User: The target is a protein from Photorhabdus luminescens subsp. laumondii TTO1, complete genome segment 11/17.

Target sequence: MQKIRLWIISNYNYPVIVNNESLVVDIDTDKSIARFTVWDDLSCMLEILDVDTEKYIINERRELASDNEVIEAFKEFHSLLN

Starting antibody Fv, with heavy (H:) and light (L:) chains each numbered sequentially: VH: QVQLQESGPGLVKPSETLSLTCTVSGFSILFQFWHWVRQAPGKGLEWLGVIQYSGFKQYNTPFTSRLTISVDTSKNQFSLKLSSVTAADTAVYYCAREELKYLDHWGQGTLVTVSS VL: EIVLTQSPDFQSVTPKEKVTITCRASQSIYKRLHWYQQKPDQSPKLLIKHASTLESGIPSRFSGSGSGTDFTLTINSLEAEDAATYYCQQVSVSGSTFGQGTKLEIK

Structure prediction before any mutation:
């Protein structure tokens, strides 16, 4: 969990909330409402809603095997932001 | 159709623990985020906290020492315990489901009175 | 903590008139502002999500606008059934807050 947090705050300026069992990143924009969640078991939730269309750009749960795979999932998530 | 229903004792003595359960039907509690909100008689809505089944929890700051929110996935329920209650904890208690950042389904609410 | 301040606290209104309720956030919340209606002895009901998006089943006389810190709920032609208390809300990973409420009564 701490490796993932440190990588995100080193590369981006988003607020990151870490609880005992999870890490949550809200991303505030004028065009989308987005949340990236990762848990201690390396499952993740990728949620991006387009506020104008009211449709999800992504709404996926993933079960990953390493911190690096979580980092790659976050990169994909970020690339889908408007 | 998603339905939420609060249940628990309507009367609790001061200094004891208030305990409520929200039963969810028509939707799995494994998904989404689940909230508790209360409303004292004649007052506005007060957010208490949120839980996601796999470990995410956040409590409103004044309640962090007294409030516990938990999930029972086998019963499709989530629960609230508020310890050391006083008359100030008398309120209607609501459970609600969060879609992305908004509360789209609410229970009907249950009144809990704290009185000797 | 993000504080939401509604205005007015109370308004006595006439049917068919346009009603405007405001909500101001203590810091920018972009479009993460939602409006609820609560009638006496009922649960809150979602009206507007994400500042301006009308919830399914809500009459088109309701509309929302704003982003950042200043938000408005508008009822374009008030009906008697719209007498209720209205709340704004924000939700973030650090928690949620409600505005204090605006009570509308029919004259």
């Amino acid at each position: 969990m701490q490796k993932i947090r440190l990588w995100i705050i080193s590369n981006y300026n988003y607020p990151v909330i870490v609880n005992n069992e999870s890490l949550v990143v809200d991303i505030d924009t004028d065009k989308s409402i987005a949340r990236f969640t990762v848990w201690d078991d390396l499952s993740c939730m990728l949620e991006i809603l387009d506020v104008d269309t009211e449709k999800y750009i992504i709404n996926e749960r993933r079960e990953l095997a390493s911190d690096n795979e979580v980092i790659e999932a976050f990169k994909e998530f970020h690339s889908l932001l408007n | 159709q998603v339905q939420l229903q609060e249940s628990g004792p309507g009367l609790v003595k001061p200094s004891e623990t208030l305990s409520l359960t929200c039963t969810v039907s028509g939707f799995s509690i494994l998904f989404q985020f689940w909230h508790w909100v209360r409303q004292a008689p004649g007052k506005g809505l007060e957010w208490l906290g949120v839980i996601q089944y796999s470990g995410f929890k956040q409590y409103n700051t004044p309640f962090t020492s007294r409030l516990t929110i938990s999930v029972d996935t086998s019963k499709n329920q989530f629960s609230l315990k508020l310890s050391s209650v006083t008359a100030a904890d008398t309120a209607v208690y609501y459970c609600a489901r969060e879609e992305l950042k908004y509360l789209d389904h609410w229970g009907q609410g249950t009144l809990v009175t704290v009185s000797s | 903590e993000i504080v939401l301040t509604q205005s007015p606290d109370f308004q006595s209104v006439t049917p068919k008139e346009k009603v405007t309720i405001t909500c101001r956030a203590s810091q920018s919340i972009y479009k993460r502002l939602h409006w609820y209606q609560q009638k006496p002895d009922q649960s809150p009901k979602l009206l507007i999500k994400h500042a301006s998006t009308l919830e399914s089943g809500i009459p088109s006389r309701f509309s929302g606008s704003g982003s950042g810190t200043d938000f408005t709920l508008t009822i374009n032609s008030l009906e008697a059934e719209d007498a209720a208390t209205y709340y704004c809300q924000q939700v973030s990973v650090s928690g949620s807050t409600f505005g204090q409420g605006t009570k509308l009564e029919i004259k």

Reply: All structures and outcomes here are computed predictions, not experimental measurements.

User: What does H:Q52Y/L:S94N do?

Reply: Predicted affinity decreases, so the starting design remains the reference. The mutant adds an aromatic ring to CDR-H2 and an amide to CDR-L3, but neither design is placed reliably on the target, so contacts cannot explain the result.

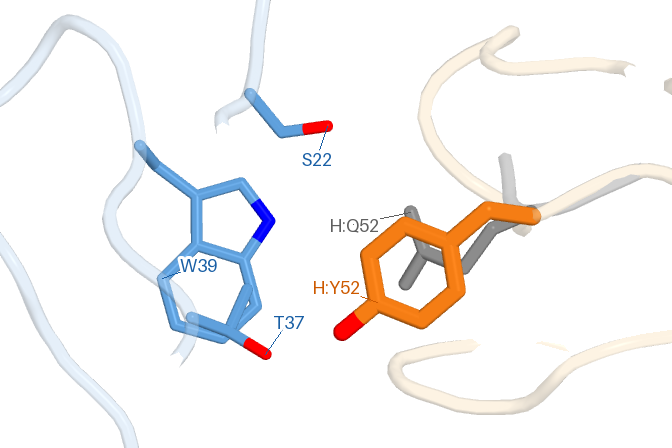
H:Q52Y with target Ser22, Thr37 and Trp39, the old binder overlaid on the new pose; close-ups show old side chains in gray, new ones in orange and target residues in blue. In every panel, a dashed line is a polar contact in that particular model; the text goes by what most predictions agree on, which may be fewer bonds.

User: What about L:Y30K/L:R32K?

Reply: The calculation disfavors it. CDR-L1 trades a ring and a guanidinium group for flexible lysines, gaining positive charge. The binding geometry is uncertain, and the two effects cannot be separated.

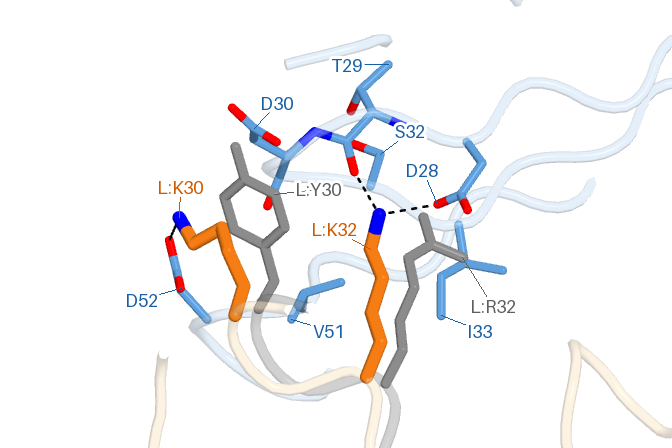
L:Y30K/L:R32K with target Asp28, Thr29, Asp30 and Ile33, the old binder overlaid on the new pose.

User: And H:Q52Y/L:K31R?

Reply: This mutant is inferior by the score. Tyrosine now accompanies a charge-preserving substitution in CDR-L1, again without a dependable pose. Both mutants containing H:Tyr52 fall behind, which casts suspicion on it, though neither isolates it.

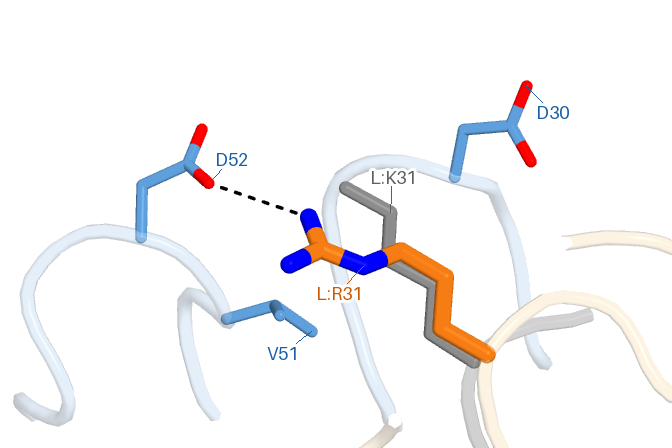
L:K31R with target Asp30, Val51 and Asp52.

User: How does H:K101E fare?

Reply: Predicted affinity decreases. Reversing this CDR-H3 charge suggests that an acid is unwelcome here, but the modelled complex is too uncertain to identify a partner.

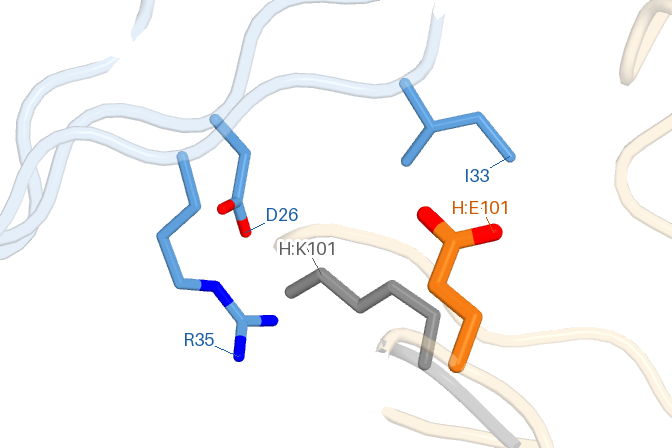
H:K101E with target Asp26, Ile33 and Arg35.

User: What happens with L:S92Y?

Reply: Predicted affinity is essentially unchanged, and the reference stays. CDR-L3 appears to tolerate the much larger side chain, although the antibody still has no well-defined placement.

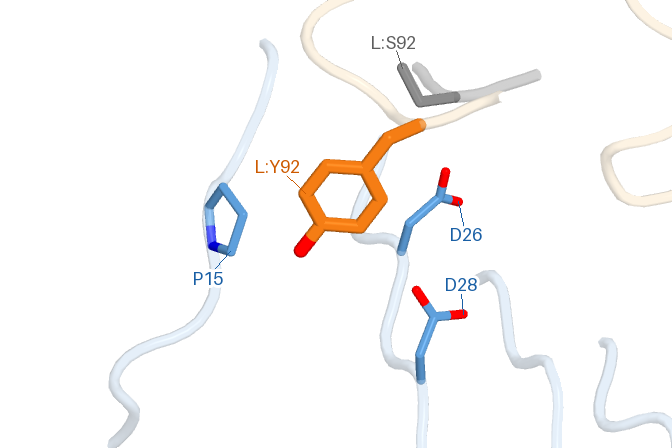
L:S92Y with target Pro15, Asp26 and Asp28.

User: And H:F33L?

Reply: It is disfavored by the calculation. Leucine keeps this CDR-H1 position hydrophobic but lacks the flat aromatic face. Shape may therefore matter, though there are no trustworthy contacts to compare.

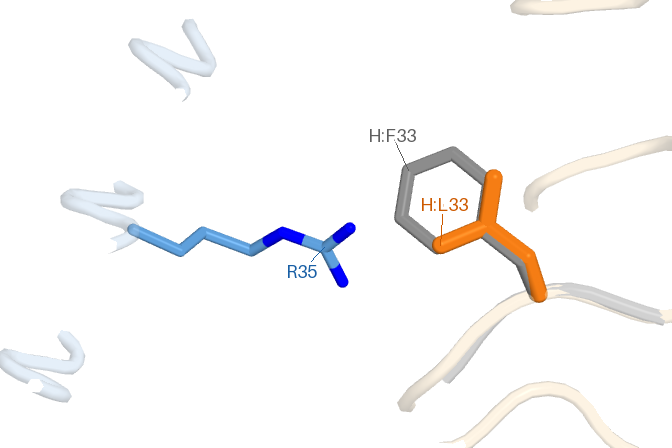
H:F33L with target Arg35, the old binder overlaid on the new pose.

User: What does L:Y30G do?

Reply: Predicted affinity decreases. Glycine removes the side chain and gives the CDR-L1 backbone more freedom. Either could be costly, and the unresolved pose cannot distinguish them.

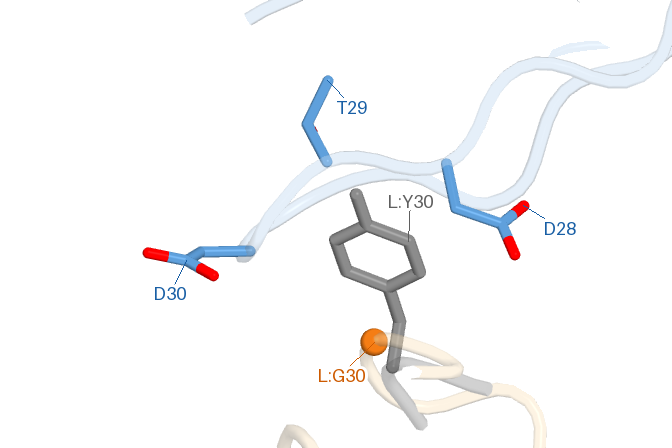
L:Y30G with target Asp28, Thr29 and Asp30.

User: And L:Y30D, at the same position?

Reply: It too is inferior by the score. Contacts remain uncertain, but with both glycine and aspartate trailing tyrosine, loss of the ring is a plausible shared cause.

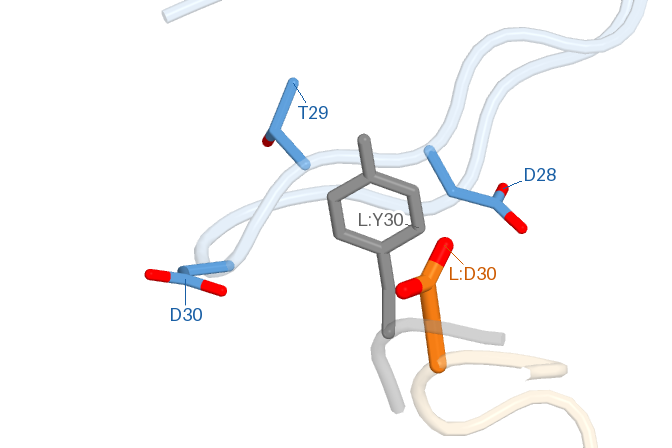
L:Y30D with target Asp28, Thr29 and Asp30.

User: How about H:Q52M?

Reply: Predicted affinity increases, and this mutant becomes the reference. Where the glutamine design has no reliable pose, H:Met52 in CDR-H2 now rests against target Thr37 and Trp39. A flexible, nonpolar side chain probably fits this patch better than a polar amide, and perhaps better than the rigid tyrosine of the earlier double mutants.

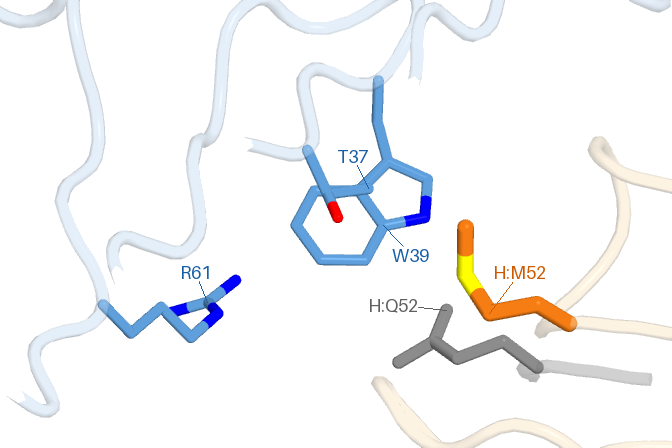
H:Q52M with target Thr37, Trp39 and Arg61.

User: What does H:K57T/H:K101V do on that background?

Reply: The calculation favors it, and both substitutions are carried forward. In CDR-H2, H:Thr57 keeps the lysine's backbone hydrogen bond to target Asn19. In CDR-H3, H:Val101 retains contact with target Ile33 but gives up the salt bridges that H:Lys101 makes to target Asp26 and Asp28.

Elsewhere, H:Ser54 gains a backbone hydrogen bond to target Asn20, while L:Arg32 meets target Asp26 and approaches the like-charged Arg35. The lost salt bridges may have done little to repay the cost of stripping water from their charges, but neither substitution can be credited alone.

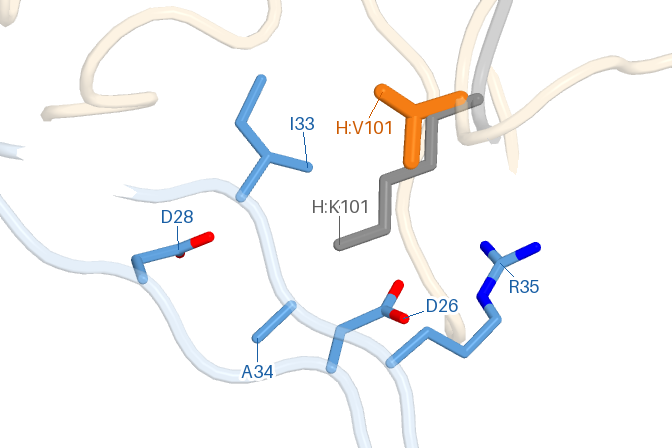
H:K101V with target Asp26, Asp28, Ile33 and Arg35.

User: And H:Y53D?

Reply: It is superior by the score and becomes the reference. H:Tyr53 in CDR-H2 lies against target Trp39, whereas H:Asp53 forms a hydrogen bond with it. L:His50 also gains contact with target Glu54. Tryptophan's ring NH is a hydrogen-bond donor, so a short, well-placed acceptor may serve better here than another ring.

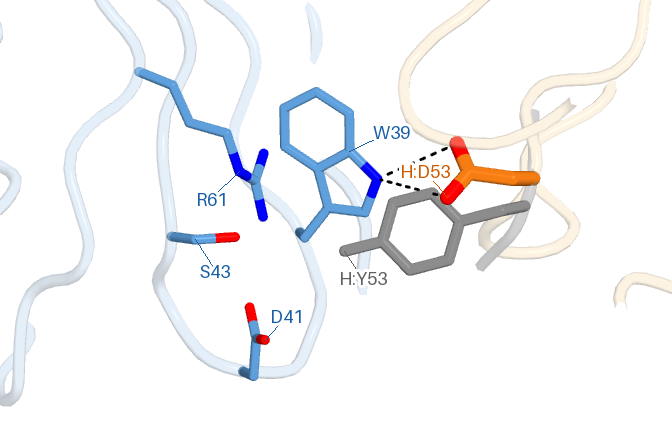
H:Y53D with target Trp39, Asp41, Ser43 and Arg61.

User: What happens with H:F56L?

Reply: Predicted affinity decreases. H:Phe56 in CDR-H2 covers target Ile17, Asn19, Ser22 and Val24; leucine keeps the first two and reaches Val18, but leaves Ser22 and Val24. The backbone hydrogen bonds from H:Ser54 and H:Thr57 disappear, as does the packing of L:His50 against target Glu54.

New contacts from H:Met52 to target Val24 and from L:Val93 to target Pro15 apparently do not compensate. The ring probably helps seat the whole loop across these strands.

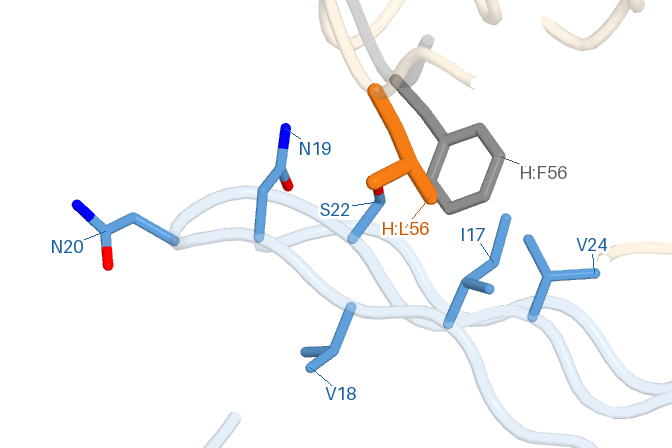
H:F56L with target Ile17, Val18, Asn19, Ser22 and Val24.

User: How does H:F33M/H:S54V fare?

Reply: The calculation strongly disfavors it. H:Phe33 sits against target Val24 and Arg35, while methionine only grazes Arg35. H:Val54 makes no lasting contact, losing serine's hydrogen bonds to target Asn20 and Ser22. L:Arg32 also leaves target Ile33, although H:Glu99 gains a hydrogen bond to target Tyr56. Losing the ring and losing the hydroxyl could both contribute, in unknown shares.

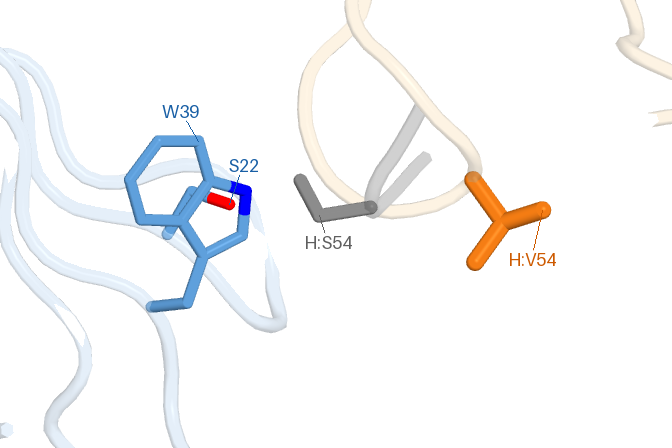
H:S54V with target Ser22 and Trp39.

User: What about H:D53V/L:Y30A?

Reply: Predicted affinity decreases sharply. H:Val53 cannot reproduce aspartate's hydrogen bond and merely brushes target Trp39. L:Ala30 still meets target Asp28 but, unlike tyrosine, misses Thr29. Both H:Val101 and L:Arg32 lose target Ile33, and L:His50 loses its hydrogen bond to target Glu54.

In exchange, H:Phe33 reaches target Thr37 and L:Arg32 hydrogen-bonds to the backbone of target Ile27. The disturbance seems to spread across the interface, and it cannot be assigned to one substitution.

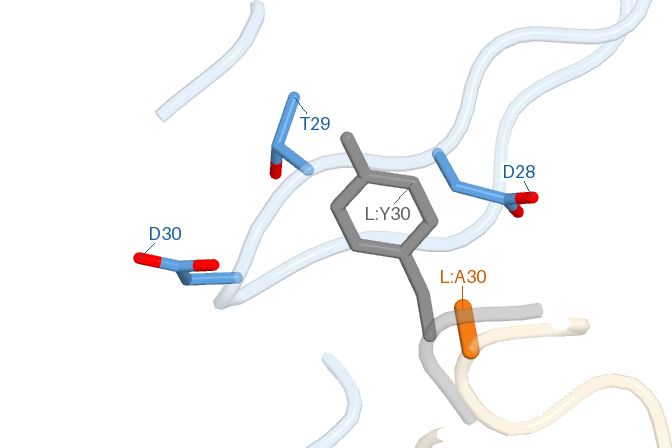
L:Y30A with target Asp28, Thr29 and Asp30.

User: And H:G55T?

Reply: This mutant is inferior by the score. H:Gly55 only skims target Asn19 and Asn20, whereas threonine makes a backbone hydrogen bond to Asn19, presses against Asn20 and hydrogen-bonds to Ser22. H:Phe33 and H:Met52 also add packing.

However, H:Ser54 loses its bonds to target Asn20 and Ser22, and H:Asp53 switches from target Trp39 to Ser22. Threonine seems to gain its contacts at its neighbors' expense, suggesting that glycine permits the loop shape they need.

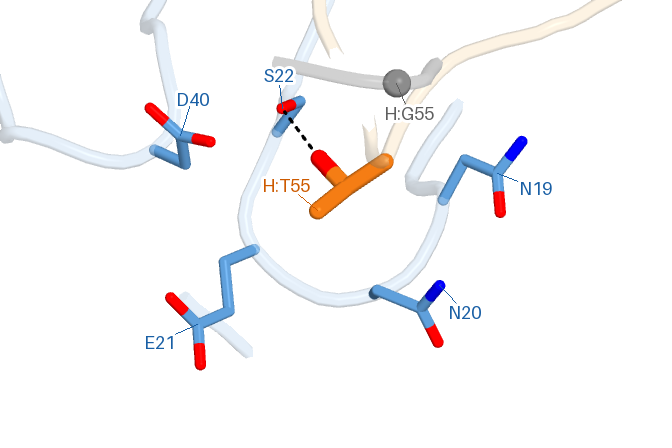
H:G55T with target Asn19, Asn20 and Ser22, the old binder overlaid on the new pose.

User: What does L:S96G do?

Reply: Predicted affinity stays about level, so the reference keeps its serine. Neither residue at this CDR-L3 position engages the target consistently. L:Arg32 loses contact with target Ile33, with little apparent cost.

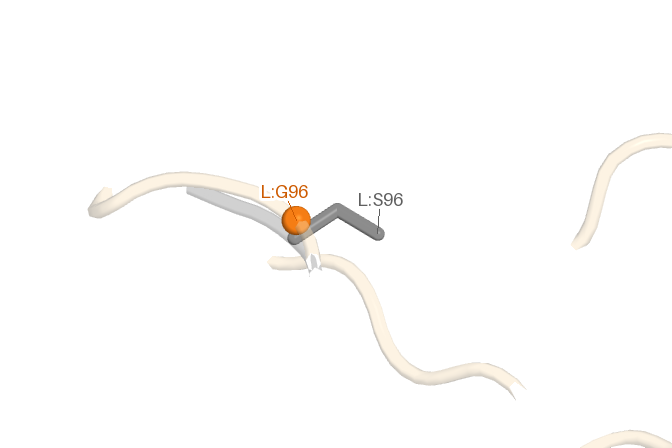
L:S96G, with no target residue near enough to be drawn.

User: Which design is best overall?

Reply: The mutant carrying H:Q52M/H:Y53D/H:K57T/H:K101V is far superior to the starting design by the score, and its interface is predicted with confidence.

Its sequence is: VH: QVQLQESGPGLVKPSETLSLTCTVSGFSILFQFWHWVRQAPGKGLEWLGVIMDSGFTQYNTPFTSRLTISVDTSKNQFSLKLSSVTAADTAVYYCAREELVYLDHWGQGTLVTVSS VL: EIVLTQSPDFQSVTPKEKVTITCRASQSIYKRLHWYQQKPDQSPKLLIKHASTLESGIPSRFSGSGSGTDFTLTINSLEAEDAATYYCQQVSVSGSTFGQGTKLEIK

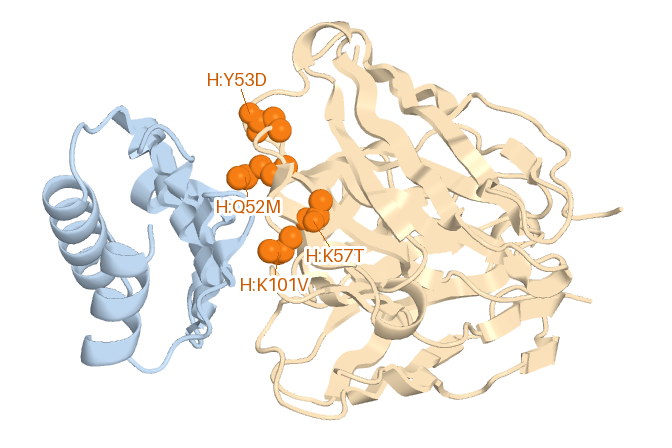
The whole final complex, with the target in pale blue, the binder in pale orange and side chains that differ from the start as orange spheres.

User: What does this target want from a binder?

Reply: The predictions favor a CDR-H2 that combines nonpolar packing on the target's strands with short polar side chains. That means flexible H:Met52 against target Thr37 and Trp39, an acceptor at H:Asp53 for Trp39, a small hydroxyl at H:Ser54 for target Ser22, glycine at H:55, and aromatic H:Phe56 over target Ile17 and Val24. Backbone hydrogen bonds tie this loop to target Asn19 and Asn20.

They also favor keeping the rings of H:Phe33, against target Val24 and Arg35, and L:Tyr30, against target Asp28 and Thr29. Nonpolar H:Val101 on target Ile33 is favored in combination with H:Thr57.

Other modelled contacts are not tested individually. H:Glu98 pairs with target Arg35 and L:Arg32 with target Asp28, while L:His50 and L:Thr53 hydrogen-bond to target Glu54. H:Phe31, H:Leu100 and L:Val93 supply further packing.

The predictions argue against an acid at H:101, smaller or nonaromatic replacements for the rings at H:33, H:56 and L:30, and added bulk at H:55. Valine at H:53 or H:54 is also suspect, though seen only in double mutants. Overall, they favor preserving the CDR-H2 hydrogen bonds over adding contacts that displace them.